The starting design was an 80-residue helical minibinder, modelled against the plasmid maintenance system killer protein.

Target sequence: MTKRDTKSIASFKCKKTEQIFNRNSVPKFQAIEKAALRKLDQISVSKDLNDLRTPPGNKLHPLSGDRKGQHAIKINDQWRVCFTWEDDQAHGVEIIDYH

Starting design: MKKKKYYYQEFYKLYFSFMRFIYRLYKNGFLDDISLESAKEIIKSVAEKLAKKFGVTMDPKDLQEDLKDFEEFYKELEKQ

This is the structural model for those sequences.
Amino acid sequence: MTKRDTKSIASFKCKKTEQIFNRNSVPKFQAIEKAALRKLDQISVSKDLNDLRTPPGNKLHPLSGDRKGQHAIKINDQWRVCFTWEDDQAHGVEIIDYH
Amino acid sequence: MKKKKYYYQEFYKLYFSFMRFIYRLYKNGFLDDISLESAKEIIKSVAEKLAKKFGVTMDPKDLQEDLKDFEEFYKELEKQ
């Protein structure tokens, strides 16, 4: 019997995002490494999508266009974490440039 | 590298669950008679006690950022 409560991230879209989550240093994300990790940890302990509306500074919102079906939460003014939420898990988790 | 990765993750699971619980209580009006300053002190005390129990050093800037986010939420809630 698999314990789903301890693993709310099912997959990462990119290896660099996964390395941040695993507490490894990634040169591209060095300036936001700590902030990004905090957001990834929040996703990993969430039980449903609405958990991520807290804190409000996450600015949880659905994406459109090429990313329709995904959601994002804010890391800072430039960066966000995008993912699809299915079956009580986040899929295709990726740090992307907000602008 | 320390073997404390597991304790760090468990600390943050509990800390974020506690923060979500506090946000939900305030959003639903169950704690609206507790002042902003009292709520911030409760959050700080719980964060510090959990960090101590797990042997985790929480960056003070992270806690201050979380308290700032909570304060913004609290003030927005007061407008309703």

Nothing was measured in a lab: every structure and every effect described here was computed.

The binder sat on the target through its first and third helices and a loop. On helix 1, Lys13 lay against target Val45, Phe16 against target Gln42 and Val45, and Tyr23 along target Thr54, Pro55 and Pro56, while Arg20 formed a salt bridge with target Asp51. The binder's loop residue Asp59 paired with target Lys34. On helix 3, Asp62 paired with target Lys34 and Arg38, Asp66 paired with that same arginine, and Phe73 rested on target Pro56. This design was the first incumbent, and each candidate was built from and compared with the incumbent of the moment.

The first candidate, D66T, replaced the helix 3 aspartate that bridged to target Arg38. According to the structural model, the edit decreased binding, and the starting design stayed. The complex could not be placed with confidence. Threonine is neutral and cannot form the salt bridge, which probably accounted for the loss.

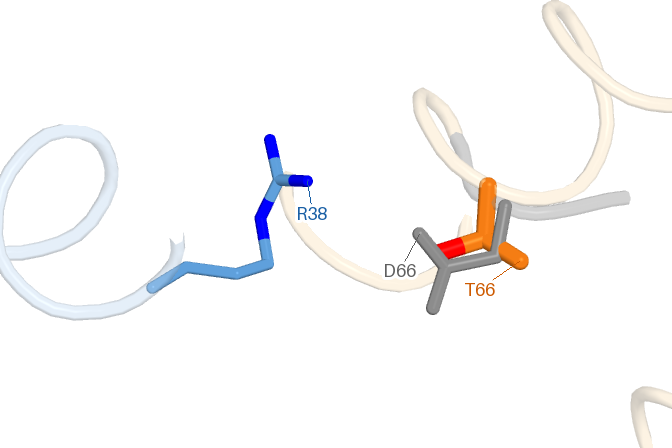
D66T beside target Arg38, with the old side chain in gray, the new one in orange and target residues in blue. These views use one predicted model apiece and draw its polar contacts as dashes; a bond that most other predictions lack is treated as absent in the text.

Q9L/F73W changed Gln9 on helix 1, which only grazed target Arg23, and Phe73 on helix 3, which lay on target Pro56. The variant was predicted to gain affinity and became the incumbent. Leu9 settled against target Asp41 and Val45, and Trp73 kept the proline contact. Binder Lys5 also gained contacts with target Phe21 and Arg23 and a hydrogen bond to target Asn22. Leucine suits a valine neighbor and a broad indole suits a proline ring, so either edit could have helped.

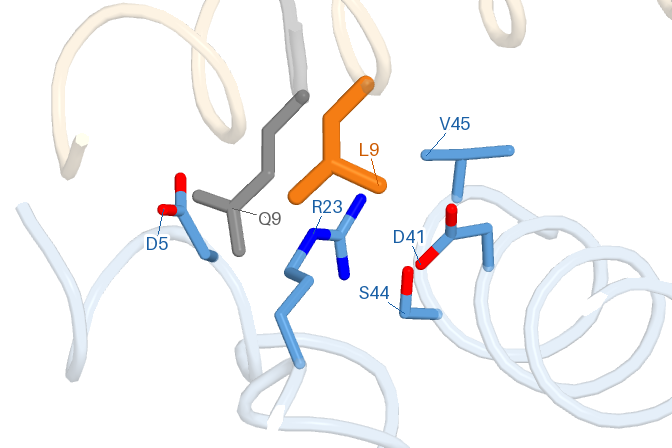
Q9L with target Asp5, Arg23, Asp41, Ser44 and Val45.

K2Q/D66E altered Lys2, which had no lasting target contact, and Asp66, the partner of target Arg38. In the prediction, it seemed to bind far less strongly than the incumbent and was dropped. No reliable pose emerged. Glutamate keeps the charge but reaches one carbon farther, so the bridge may have depended on length as well, although K2Q could not be cleared of a role.

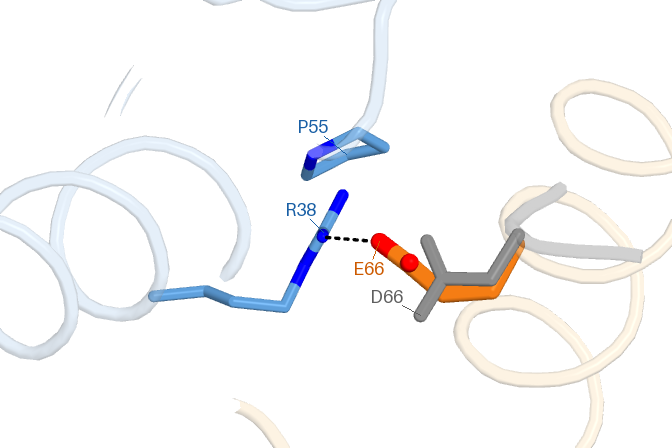
D66E with target Arg38 and Pro55.

Y6R/W73I replaced Tyr6, which made no regular contact with the target, and Trp73, which covered target Pro56. The pair strongly disfavored modelled binding and was set aside. Its placement was uncertain. Isoleucine lacks a flat aromatic face to lay on the proline, a plausible cost, but the added positive charge at position 6 may also have mattered.

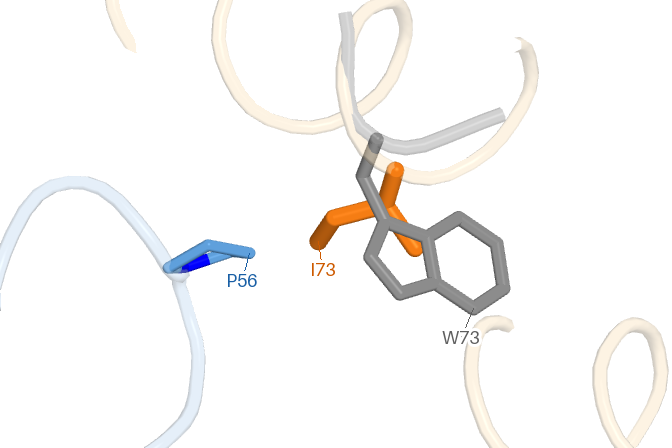
W73I laid onto the earlier design's pose, with target Pro56.

K2M/K5Y changed the noncontacting Lys2 along with Lys5, which touched target Asp5, Phe21 and Arg23 and hydrogen-bonded to target Asn22, though its charge lay close to that of the arginine. The model indicated decreased binding, so the incumbent held. Met2 stayed off the target, and Tyr5 kept only the Arg23 contact. Binder Tyr8 gained a hydrogen bond to target Asp41, but binder Leu9 and Tyr12 lost their packing there. The lost contacts may have outweighed any relief from charge repulsion.

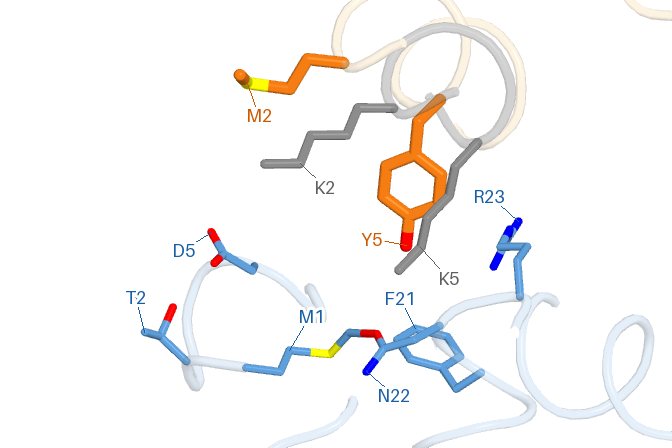
K5Y and K2M with target Met1, Thr2, Asp5, Phe21, Asn22 and Arg23.

Y23W enlarged the helix 1 ring that lay across target Thr54 and Pro56. This variant was expected to lose affinity and was not kept. Trp23 retained Pro56 but left Thr54. Binder Asp69 picked up target Gly57, while binder Lys5 lost target Phe21 and Asn22, and binder Tyr12 lost target Asp41. The bulkier ring may have fitted this loop less well and disturbed the seating of the helix.

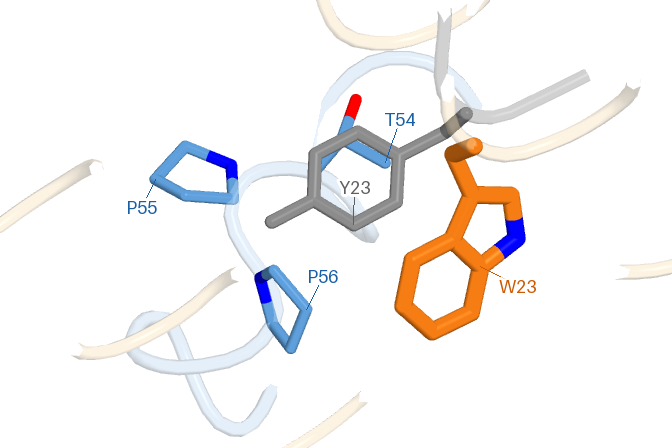
Y23W with target Thr54, Pro55 and Pro56.

F16L exchanged the helix 1 phenylalanine, by then resting on target Gln42, for a smaller hydrophobic residue. The variant appeared to bind far more strongly in the model and became the incumbent. Leu16 kept the Gln42 contact, and binder Tyr12 now packed there too. Hydrogen bonds from binder Lys5 to target Asn22 and from binder Asp69 to the backbone of target Gly57 disappeared. Leucine perhaps let the helices nest more closely, though the contacts alone did not explain so large a gain.

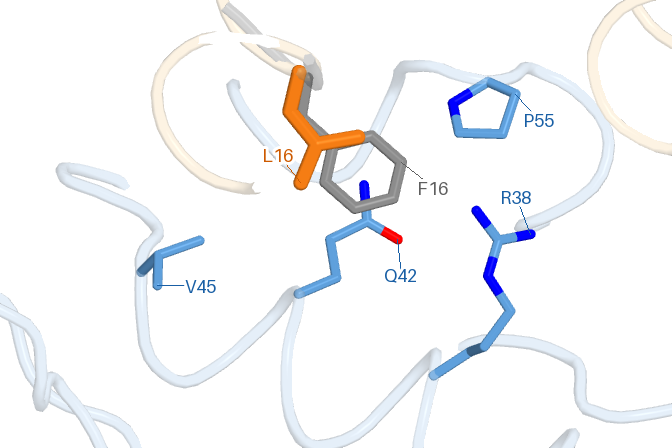
F16L with target Arg38, Gln42, Val45 and Pro55.

M19L changed a helix 1 methionine that only brushed target Thr54. It had a neutral influence on predicted binding, and the incumbent remained. Leu19 was just as peripheral, which probably explained the tolerance. Binder Glu65 gained a salt bridge to target Arg38 and binder Asp69 regained its hydrogen bond to target Gly57, with no evident benefit.

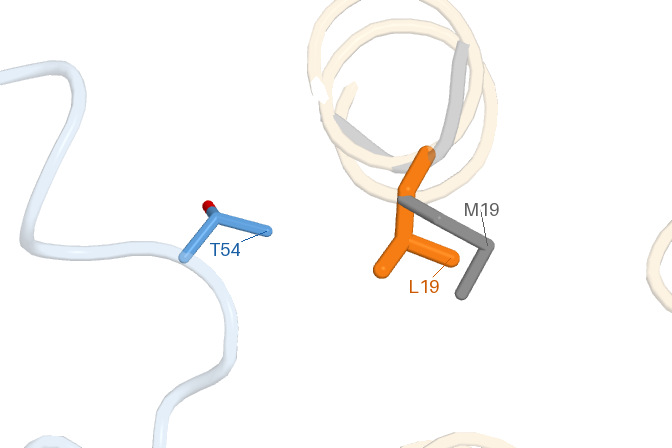
M19L with target Thr54.

Y8D put an acid in place of a helix 1 tyrosine that lightly touched target Arg23 and Asp41. According to the model, binding decreased sharply, and the edit was discarded. Asp8 held no lasting contact and the binder shifted. Binder Arg20 traded its salt bridge with target Asp51 for hydrogen bonds to that residue's backbone and to target Ser46, while binder Tyr12 hydrogen-bonded to target Gln42. Losing the ring, or bringing negative charge near target Asp41, may have prompted the move.

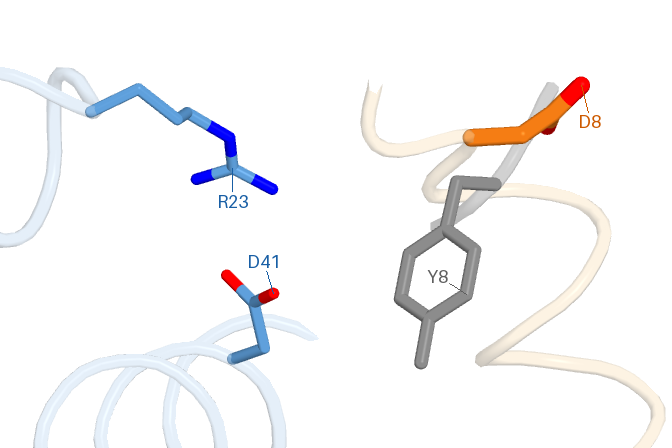
Y8D with target Arg23 and Asp41.

Y8R/R20Y changed the same lightly engaged tyrosine together with Arg20, which lay against target Asp51 and Thr54 and bridged to the aspartate. The variant was predicted to lose much of its affinity and was rejected. The model found no dependable arrangement. Tyr20 could not supply the charge pair, and Arg8 might have been repelled by target Arg23, but the effects could not be separated.

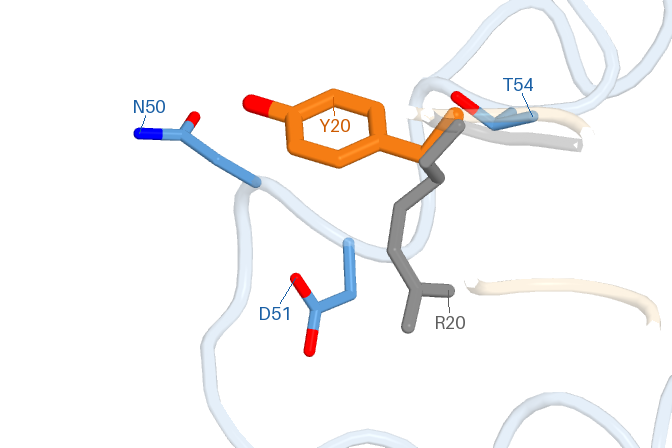
R20Y with target Asn50, Asp51 and Thr54.

D59A/D66S removed the loop acid paired with target Lys34 and the helix 3 acid paired with target Arg38. Its modelled binding seemed far weaker than the incumbent's, and it went no further. Neither Ala59 nor Ser66 kept a steady hold on the target. These small neutral residues probably left its basic patch short of countercharge.

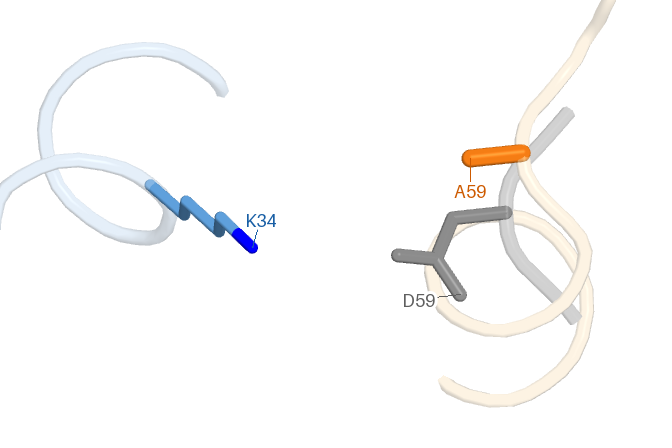
D59A with target Lys34.

Y23S/D62Y replaced Tyr23, on target Thr54 and Pro56, and Asp62, which lay against target Arg38 in a salt bridge. Together the edits heavily disfavored predicted binding and were not adopted. The pose was too uncertain to read. Serine offers little surface to the proline loop and tyrosine offers no charge to the arginine, so either could have been responsible.

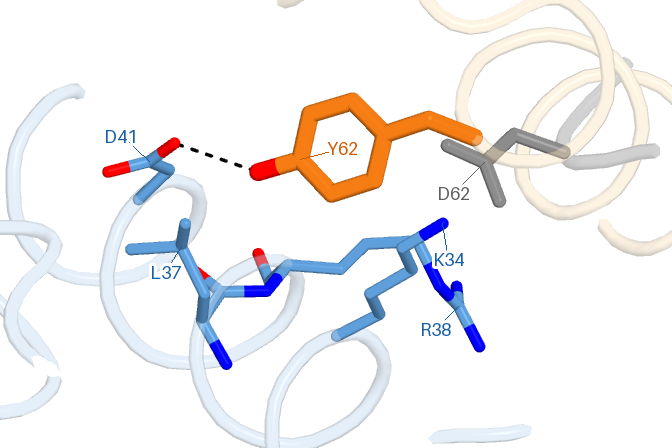
D62Y with target Lys34, Leu37, Arg38 and Asp41.

K5M/D66S neutralized Lys5, which lay on target Phe21 and the like-charged Arg23, and again removed the acid at position 66 facing target Arg38. The model showed a large decrease in binding, leaving the incumbent in place. No trustworthy pose was obtained. Losing the Asp66 bridge fitted the earlier results, while the effect of methionine itself remained unknown.

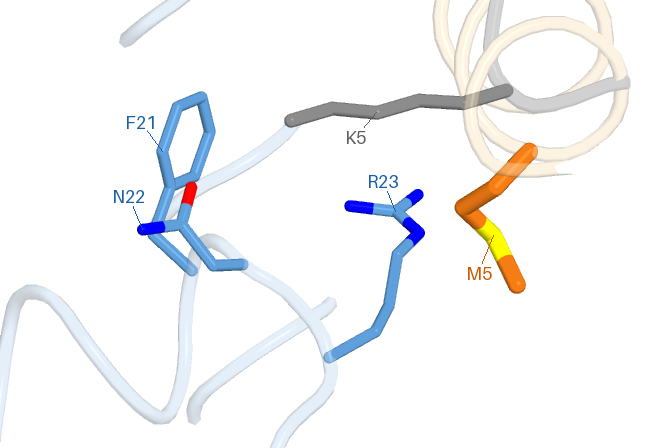
K5M laid onto the earlier design's pose, with target Phe21, Asn22 and Arg23.

K13V/R20T shortened two helix 1 residues: Lys13, on target Val45, and Arg20, which touched target Thr54 and paired with target Asp51. A large loss of affinity was predicted, and the candidate was dropped. Val13 still met Val45 and Thr20 still met Thr54, and binder Tyr23 added target Pro55, but the Asp51 contact was gone. That missing salt bridge was a likely cause, although two β-branched residues could also have destabilized the helix.

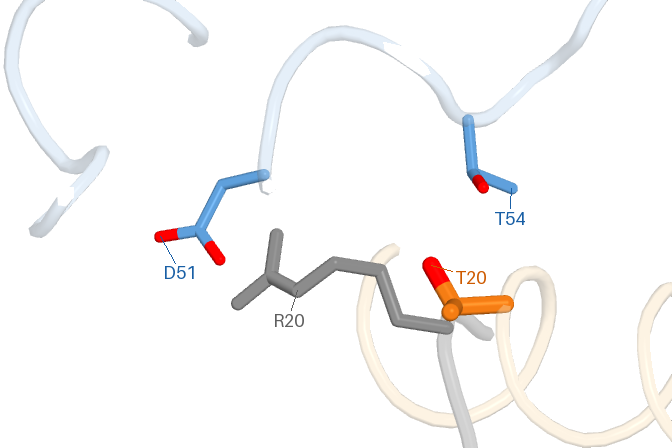
R20T with target Asp51 and Thr54.

Y6I changed the helix 1 tyrosine that had no regular target partner. The variant seemed, in the model, to bind about as strongly as the incumbent, which was retained. Ile6 also stayed clear of the target, and binder Lys5 gained a hydrogen bond to the backbone of target Phe21. Position 6 apparently did not need its ring, which hinted that W73I had been the costlier half of Y6R/W73I without settling the matter.

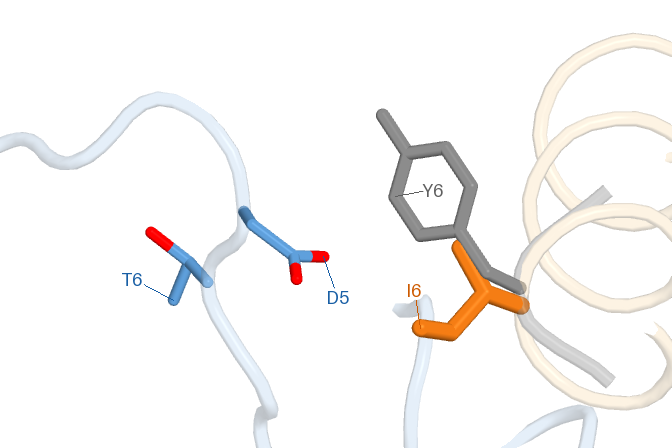
Y6I with target Asp5 and Thr6.

Y12K replaced a helix 1 tyrosine that hydrogen-bonded to target Arg38 and lay over target Asp41 and Gln42. The edit disfavored computed binding and was not carried forward. Lys12 kept the packing but, in place of the hydrogen bond, brought a positive charge close to Arg38. Binder Asp62 and Glu65 made new polar contacts with that arginine, while binder Asp59 stopped packing on target Lys34. Repulsion and the lost hydrogen bond probably outweighed the gains.

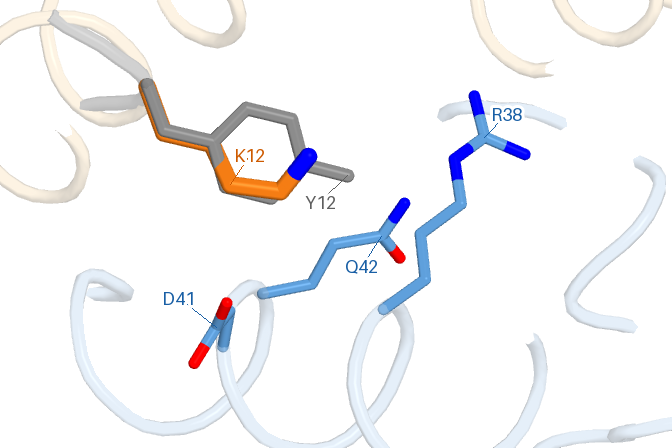
Y12K with target Arg38, Asp41 and Gln42.

L9Q restored the original glutamine where Leu9 sat on target Asp41 and Val45. According to the model, binding fell steeply, so leucine stayed. Gln9 made no lasting contact, and new hydrogen bonds from binder Arg20 to the backbone of target Asp51 and Thr54 did not compensate. This lone reversion showed that Leu9 mattered in the incumbent, probably by covering the valine with nonpolar surface.

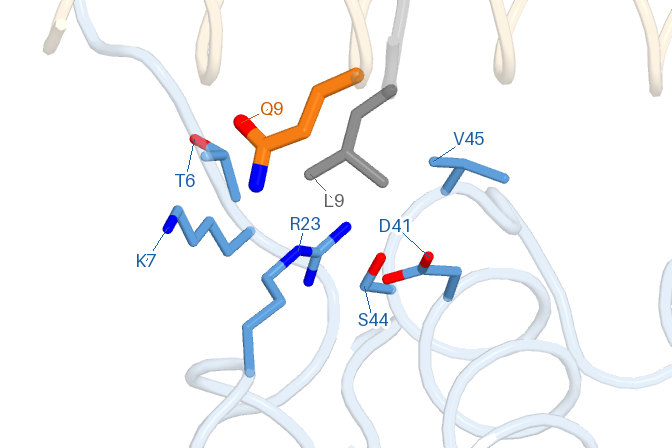
L9Q with target Thr6, Lys7, Arg23, Asp41, Ser44 and Val45.

R20K/D59E kept both charges while changing the side chains that bridged to target Asp51 and Lys34, respectively. The variant was expected to lose a great deal of affinity and was set aside. It could not be positioned reliably. Lysine lacks arginine's broad guanidinium group and glutamate is longer than aspartate, so at least one site may have needed a particular shape as well as a charge.

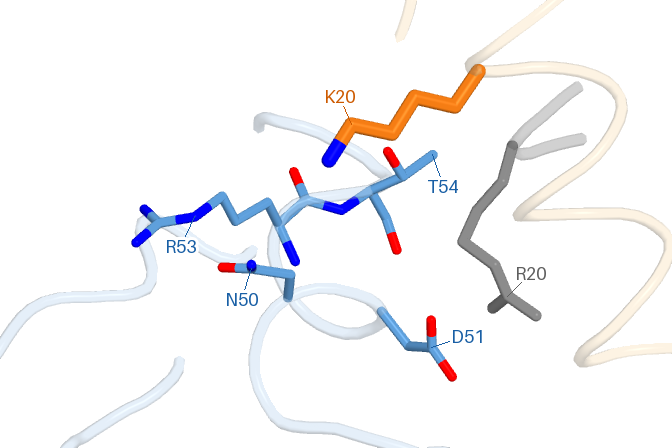
R20K laid onto the earlier design's pose, with target Asn50, Asp51, Arg53 and Thr54.

The best design overall carried Q9L/F16L/F73W. It was predicted to bind far better than the starting design, and its interface was modelled with confidence.

Final design: MKKKKYYYLEFYKLYLSFMRFIYRLYKNGFLDDISLESAKEIIKSVAEKLAKKFGVTMDPKDLQEDLKDFEEWYKELEKQ

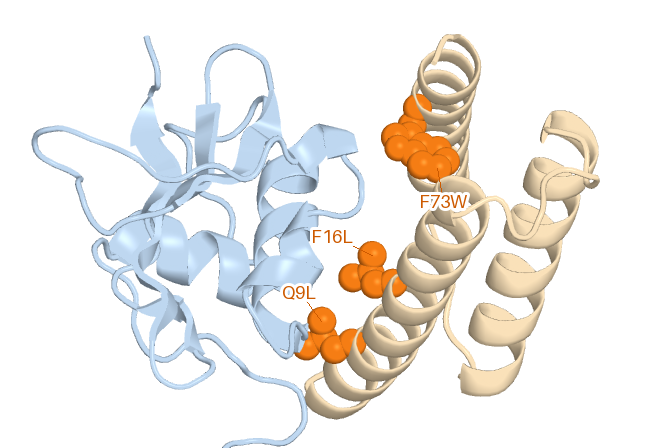
The whole final complex, with the target in pale blue, the binder in pale orange and the side chains that differ from the start as orange spheres.

The predictions favored a binder with compact hydrophobic residues against the target helix bearing Asp41, Gln42 and Val45. Leucine at binder positions 9 and 16 had the clearest support, alongside Tyr12, whose neutral ring could pack there and hydrogen-bond to target Arg38. Around target Pro56 they favored aromatics: tyrosine over tryptophan at binder position 23, and tryptophan at 73, though the latter was never tested alone.

Charge pairs flanked this packing, with binder Asp59, Asp62 and Asp66 facing target Lys34 and Arg38, and binder Arg20 facing target Asp51. Only Asp66 was changed on its own, but every candidate that altered one of these residues fared worse, even when the charges were preserved. Binder positions 6 and 19 tolerated the hydrophobic swaps tried, and Lys5 and Tyr8 were best left as they were. The predictions argued against disturbing the salt bridges, and against an acid at binder position 8, a polar glutamine at 9, a positive charge at 12 or a bulky phenylalanine at 16.